Student: The target is an intracellular proteinase inhibitor BsuPI domain-containing protein from Halobacteriales.

Target sequence: MVLVGSLDVAVSGDEVEFTFEVRNDGDDPVEVTFPNACTVDVAVFEDDAEVWRWSEGRMFAQMIQQETFNLGDGMTETRVWESAPAGDYEAVATLEARGQDLEAGATFSV

Starting nanobody, numbered sequentially: QVQLQESGGGLVQPGGSLRLSCAASGTPFSSGRVGWYRQAPGKERELVASIASNGYANYAESVEGRFTISRDNVKNTLYLQMNSLKPEDTAMYYCRDRRRNSWGQGTQVTVSS

A model of the two together, with the target as the first chain:
């Protein structure tokens, strides 16, 4: 596995902070292409129902960006869910690079 | 338990078009990301396109601009419109419901002059 993702969740009252980290744990540089400014998206599920998505209702600059992750390099992105209702949830963060099938999940409670 | 059935594959000449369908039965598709993957002989299975619940799509670089993924929640069906087909698009194409880790059996697409 070349790219590895991890998701950390920090709950503070009704505010939930998602931190998604991607690292190149492989032997070769990895080039990724982002088709727009939505580099990472986060969805939150209650049971099997999606109840929140960071990208919902947002507009993104249509600016193609290419990144090369050398060995041991990566990226970190933070997304915030404000005014989250009390409940038990699962979050899934997804790297929105072309052709990448990389995501990480975590469970949490508010 | 969701069951996935692909259709629409076949033999087509370079430059041609095909439309793949994936019907979900048993239960509807999950509210998570659903998508199309492909595997050519001797190669690893790769993501072709996926679509999130809000319609946000991800495409492999090799198919960007030629393929369009869409989802019909009324018919509970996932589509892949494949235009300007090339010999390198030849593969078995699979439908996947990522949240349920469910795969279809695949449909063969062959692009040959």
């Amino acid at each position: 596995m070349v790219l590895v993702g991890s998701l950390d969740v920090a709950v503070s009252g009704d505010e939930v902070e998602f931190t998604f980290e991607v690292r190149n744990d492989g032997d070769d540089p990895v080039e990724v292409t982002f088709p727009n400014a939505c580099t990472v998206d986060v969805a939150v599920f209650e049971d099997d129902a999606e109840v929140w998505r960071w990208s919902e209702g947002r507009m993104f600059a249509q600016m193609i960006q290419q990144e090369t992750f050398n060995l041991g390099d990566g990226m970190t992105e933070t997304r915030v869910w404000e005014s989250a209702p009390a409940g038990d949830y699962e979050a899934v963060a997804t790297l929105e690079a072309r052709g990448q099938d990389l995501e990480a999940g975590a469970t949490f409670s508010v | 338990q969701v069951q996935l059935q692909e259709s629409g594959g076949g033999l087509v000449q370079p430059g041609g078009s095909l439309r793949l369908s994936c019907a979900a039965s048993g239960t509807p598709f999950s509210s998570g990301r659903v998508g199309w993957y492909r595997q050519a002989p001797g190669k690893e299975r790769e993501l072709v396109a996926s679509i999130a619940s809000n319609g946000y799509a991800n495409y492999a670089e090799s198919v960007e601009g030629r393929f369009t993924i869409s989802r019909d929640n009324v018919k509970n069906t996932l589509y892949l419109q494949m235009n300007s087909l090339k010999p390198e698009d030849t593969a078995m194409y699979y439908c996947r419901d990522r949240r349920r880790n469910s795969w279809g059996q695949g449909t063969q697409v062959t692009v040959s002059s």

All structures and outcomes here come from computation, not experiment.

The first round puts alanine in place of the binder's Ser31 and aspartate in place of Ala52. Ser31, in CDR1, hydrogen-bonds to the backbone of target Asp48 and Glu50; Ala52, in CDR2, grazes target Arg53. Is the predicted effect affinity-enhancing, affinity-reducing or neutral?

Tutor: Affinity-reducing, so neither is kept. Ala31 cannot make those bonds, Asp52 finds no stable partner, and binder Asn54 loses target Arg53 and Ser55. Either replacement could be responsible.

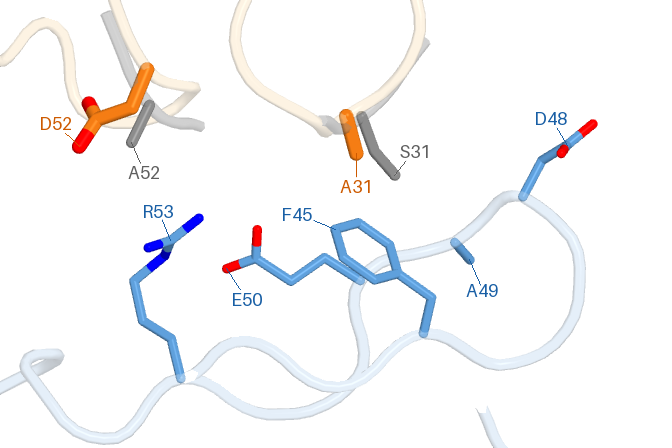
Alanine at 31 and aspartate at 52 near target Asp48, Glu50 and Arg53, with old side chains gray, new ones orange and target residues blue. Throughout, dashed lines are the polar contacts of just the one model drawn; the text counts only contacts that most of the models share.

Student: Binder Tyr56, in CDR2, hydrogen-bonds to target Asn36 and lies against Cys38 and Glu96. Does phenylalanine in its place improve predicted binding?

Tutor: Yes, and this becomes the running best. Phe56 retains only Cys38, while binder Ser53 gains a hydrogen bond to target Arg53. The hydroxyl seems dispensable.

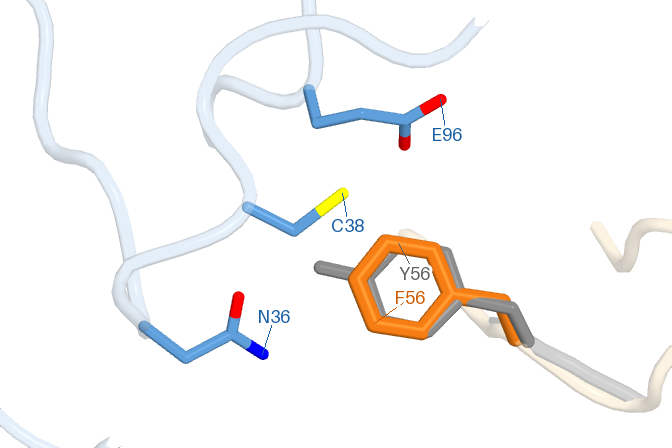
Phenylalanine in place of Tyr56, with target Asn36, Cys38 and Glu96.

Student: Suppose I order aspartate alone in place of binder Ala52, which skims target Arg53. Should it bind better or worse than the running best?

Tutor: Much worse, by prediction. No reliable bound arrangement emerges, so contacts cannot explain why. A charge here may be hard to accommodate in this design.

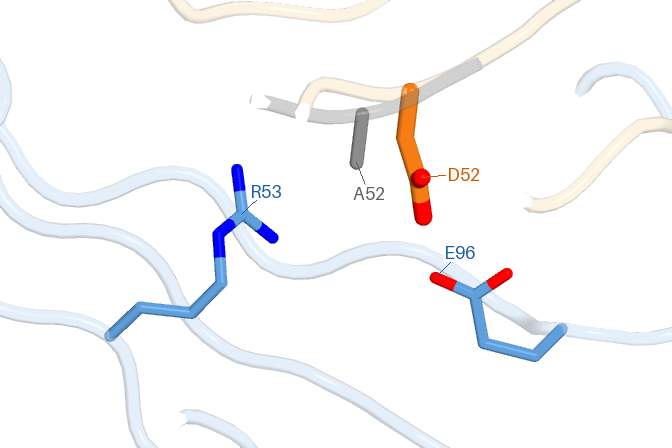
Aspartate in place of Ala52, with target Arg53 and Glu96.

Student: Now alanine in place of Ser31 and aspartate in place of Ala52 return, on the Phe56 binder. The old residues bond to the target's Asp48 and Glu50 backbone and brush its Arg53, respectively. Does modelled recognition improve?

Tutor: No, it worsens. Ser31's bonds vanish, Asp52 hardly reaches target Arg53, and binder Asn54 loses that arginine. The new charge apparently earns nothing in return.

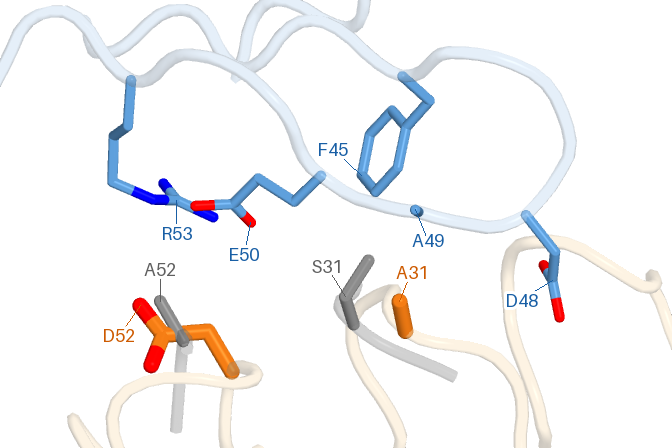
Alanine at 31 and aspartate at 52, with target Asp48, Glu50 and Arg53.

Student: Next come tyrosine in place of binder Asn58, which hydrogen-bonds to the backbone of target Ala97 and Gly99, and lysine in place of CDR3's Arg96, which salt-bridges target Asp101. How is that classified?

Tutor: As strongly affinity-reducing in the prediction, with no trustworthy complex. Tyrosine might crowd the target loop, or lysine might fall short of Asp101; this round cannot separate them.

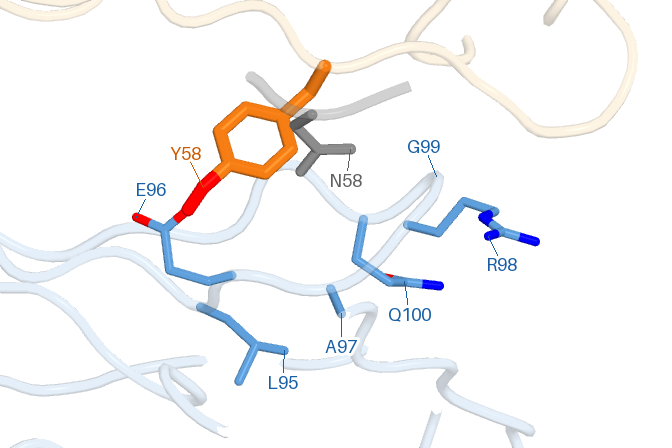
Tyrosine in place of Asn58, beside the target stretch from Leu95 to Gln100.

Student: Binder Ser53 hydrogen-bonds to target Glu50 and Arg53. Does threonine in its place improve computed binding?

Tutor: No, it makes it worse. Only the Glu50 bond survives, perhaps because the branching methyl restricts where the hydroxyl can point.

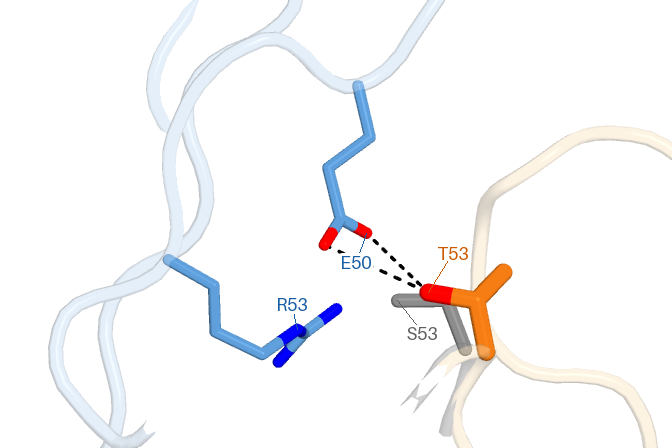
Threonine in place of Ser53, with target Glu50 and Arg53.

Student: Binder Tyr59 makes a backbone-to-backbone hydrogen bond with target Gly99. With alanine in its place, should I expect better or worse binding?

Tutor: Worse; predicted binding drops. The bond persists, so the contacts offer no explanation. The ring may support the nanobody's own structure.

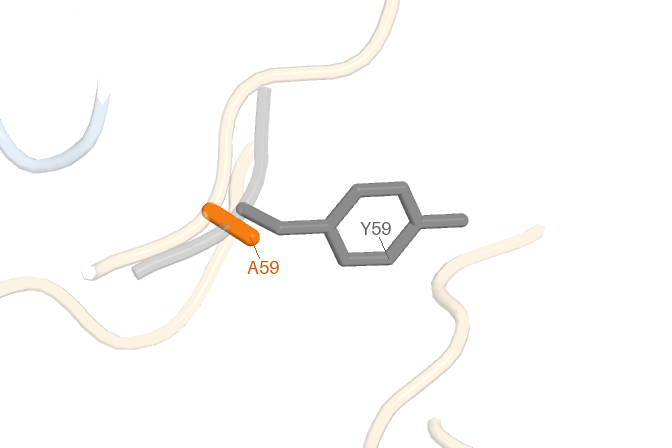
Alanine in place of Tyr59, with no target residue near enough to draw.

Student: Binder Gly55, in CDR2, has no lasting contact with the target. Does proline in its place confer better predicted recognition?

Tutor: Yes, by a large margin, and it joins the running best. Pro55 has no lasting contact either, but binder Asn54 trades its hydrogen bond with target Ser55 for bonds to Asp41 and Glu96, and binder Arg33 gains a salt bridge to Glu103. Proline restricts the backbone, probably holding the loop in a useful shape.

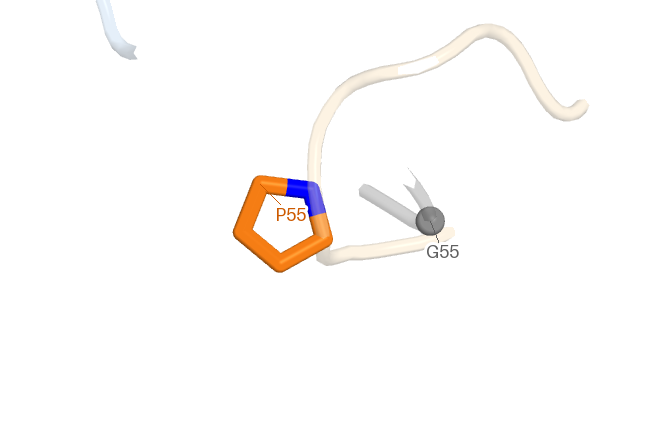
Proline in place of Gly55, with no target residue near enough to draw.

Student: Binder Arg98, in CDR3, salt-bridges target Asp101 and Glu103. How would you classify lysine in its place?

Tutor: As predicted to be neutral, so arginine stays. Lysine keeps both bridges and adds a hydrogen bond to Asp101's backbone. Positive charge seems to be what matters.

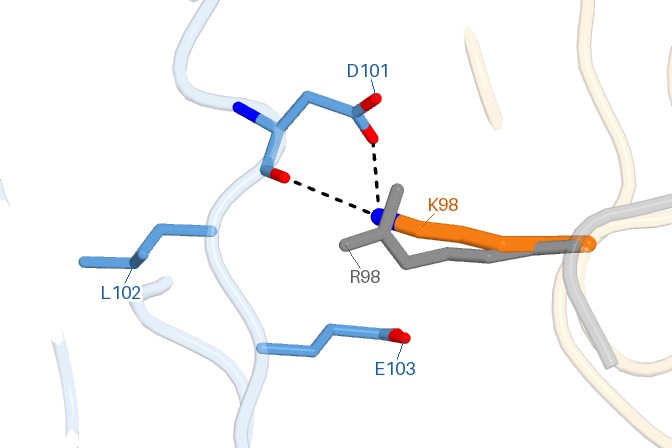
Lysine in place of Arg98, with target Asp101, Leu102 and Glu103.

Student: Does aspartate in place of binder Ser31, with its bonds to the target's Asp48 and Glu50 backbone, improve modelled binding?

Tutor: No, it's roughly neutral. Asp31 bonds to Asp48 through its own backbone, still bonds to Glu50's backbone and rests against Ala49, plausibly an even exchange.

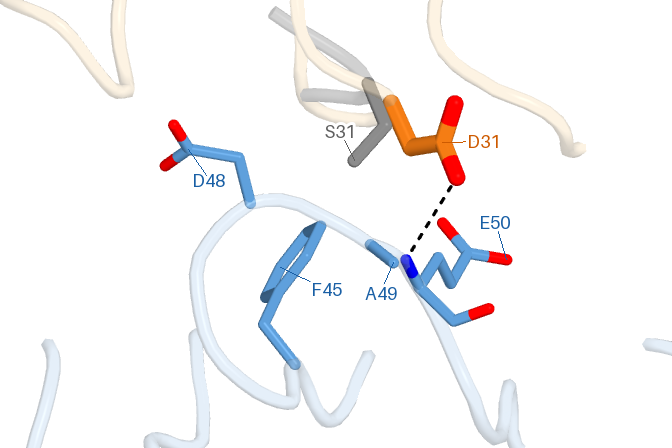
Aspartate in place of Ser31, with target Phe45, Asp48, Ala49 and Glu50.

Student: What if I order glutamate in place of that same Ser31, at the same stretch of target backbone?

Tutor: Predicted binding is about the same, so serine stays. Glu31 meets target Ala49 and bonds to Glu50's backbone, but loses Asp48. The position looks tolerant.

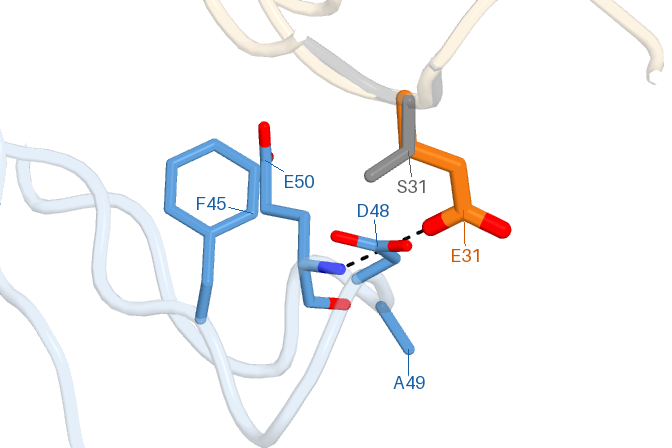
Glutamate in place of Ser31, with target Phe45, Asp48, Ala49 and Glu50.

Student: Binder Gly32, in CDR1, lightly touches target Phe45. Does serine in its place improve computed recognition?

Tutor: No, it worsens. Ser32 has no stable contact, and binder Ser31 loses its bond to target Glu50, although Phe56 gains target Cys38 and Phe60. The loop may need glycine's small size or flexibility.

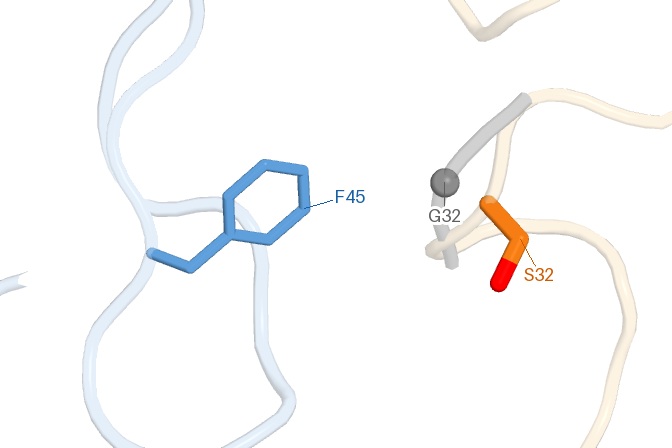
Serine in place of Gly32, with target Phe45.

Student: How would you classify tyrosine in place of binder Ser53, the hydrogen-bond partner of target Glu50 and Arg53?

Tutor: As sharply affinity-reducing in the model. Tyr53 holds neither partner, and the binder's Arg33 and Asn54 lose target Glu103 and Asp41. The ring is probably too bulky and shifts the binder.

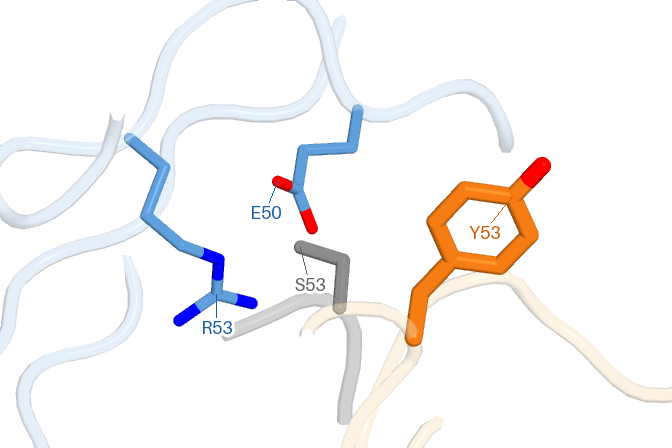
Tyrosine in place of Ser53, with target Glu50 and Arg53.

Student: Take glutamate in place of binder Phe56, now just brushing target Asn36 and Gln62, with tryptophan in place of Tyr59, backbone-bonded to target Gly99. Does predicted binding improve?

Tutor: No, it gets far worse. Those local contacts persist, yet binder Arg33 and Asn54 again lose Glu103 and Asp41. Added negative charge near an acidic target, or the larger ring, could be responsible.

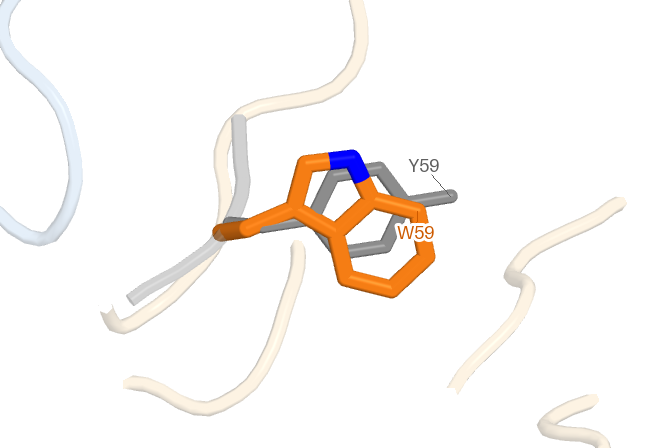
Tryptophan in place of Tyr59, with no target residue near enough to draw.

Student: Consider alanine in place of binder Ser31, bonded to the target's Asp48 and Glu50 backbone, with asparagine in place of Ser53, bonded to target Glu50 and Arg53. Better or worse than the running best?

Tutor: Better; predicted binding improves, and both are carried forward. Ala31 only skims the target, and binder Arg99 loses its bridge to Asp48. But Asn53 both hydrogen-bonds to and nestles against Glu50, while Phe56 settles against Gln62. The amide may fit well, though neither replacement can be credited alone.

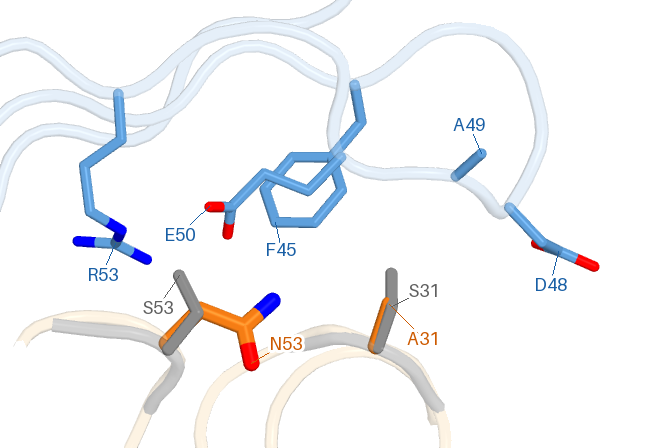
Alanine at 31 and asparagine at 53, with target Phe45, Asp48, Glu50 and Arg53.

Student: Does modelled recognition improve with aspartate in place of binder Ala52, which grazes target Arg53, and tyrosine in place of Phe56, which lies against target Asn36 and Gln62?

Tutor: No; it's essentially unaffected, and neither is kept. Asp52 now salt-bridges target Arg53 but sits near the like-charged Glu96, and Tyr56 hydrogen-bonds to Gln62. Binder Arg33 loses Glu103, and Asn54 loses Arg53 and Glu96. Gains and losses probably cancel.

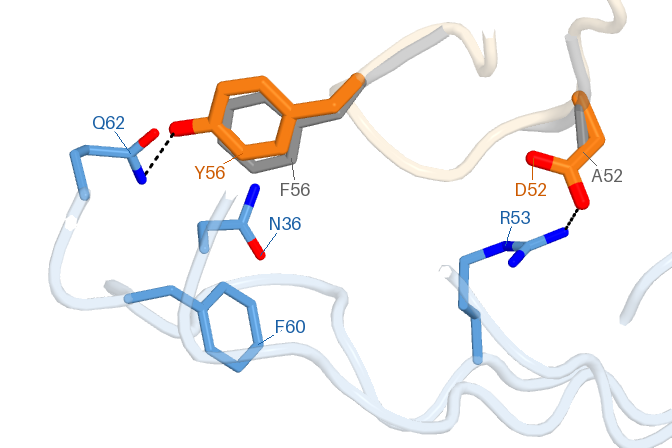
Tyrosine at 56 and aspartate at 52, with target Asn36, Arg53, Phe60 and Gln62.

Student: Which design is best overall?

Tutor: The one carrying Ala31, Asn53, Pro55 and Phe56. It is predicted to bind far better than the start, with a confidently modelled interface.

Final sequence: QVQLQESGGGLVQPGGSLRLSCAASGTPFSAGRVGWYRQAPGKERELVASIANNPFANYAESVEGRFTISRDNVKNTLYLQMNSLKPEDTAMYYCRDRRRNSWGQGTQVTVSS

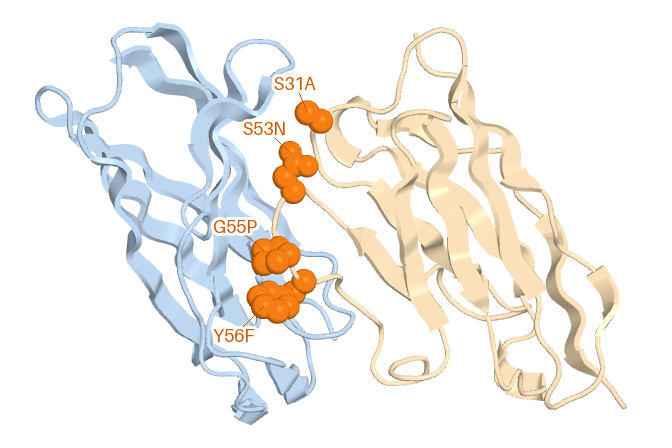
The whole final complex, target pale blue and binder pale orange, with side chains that differ from the start as orange spheres.

Student: What does this target want from a binder?

Tutor: The predictions favor positive charges facing its acidic side chains: binder Arg33 at Glu96 and Glu103, Arg96 at Asp101, arginine or lysine at 98 for Asp101 and Glu103, and Arg99 at Glu90. In the framework, Glu61 and Glu64 pair with target Arg98, while Tyr37 and Leu47 meet Asp101.

In CDR2 they favor proline at 55, an aromatic ring at 56, and compact, polar side chains: Asn53 for target Glu50, Asn54 for Asp41 and Glu96, and Asn58 for the Ala97 and Gly99 backbone. Binder position 31 is forgiving, while Gly32 and Tyr59 are best retained.

They argue against threonine or tyrosine at 53, and against aspartate at 52, which at best breaks even. Tyr58 with Lys96, and Glu56 with Trp59, are pairs to avoid.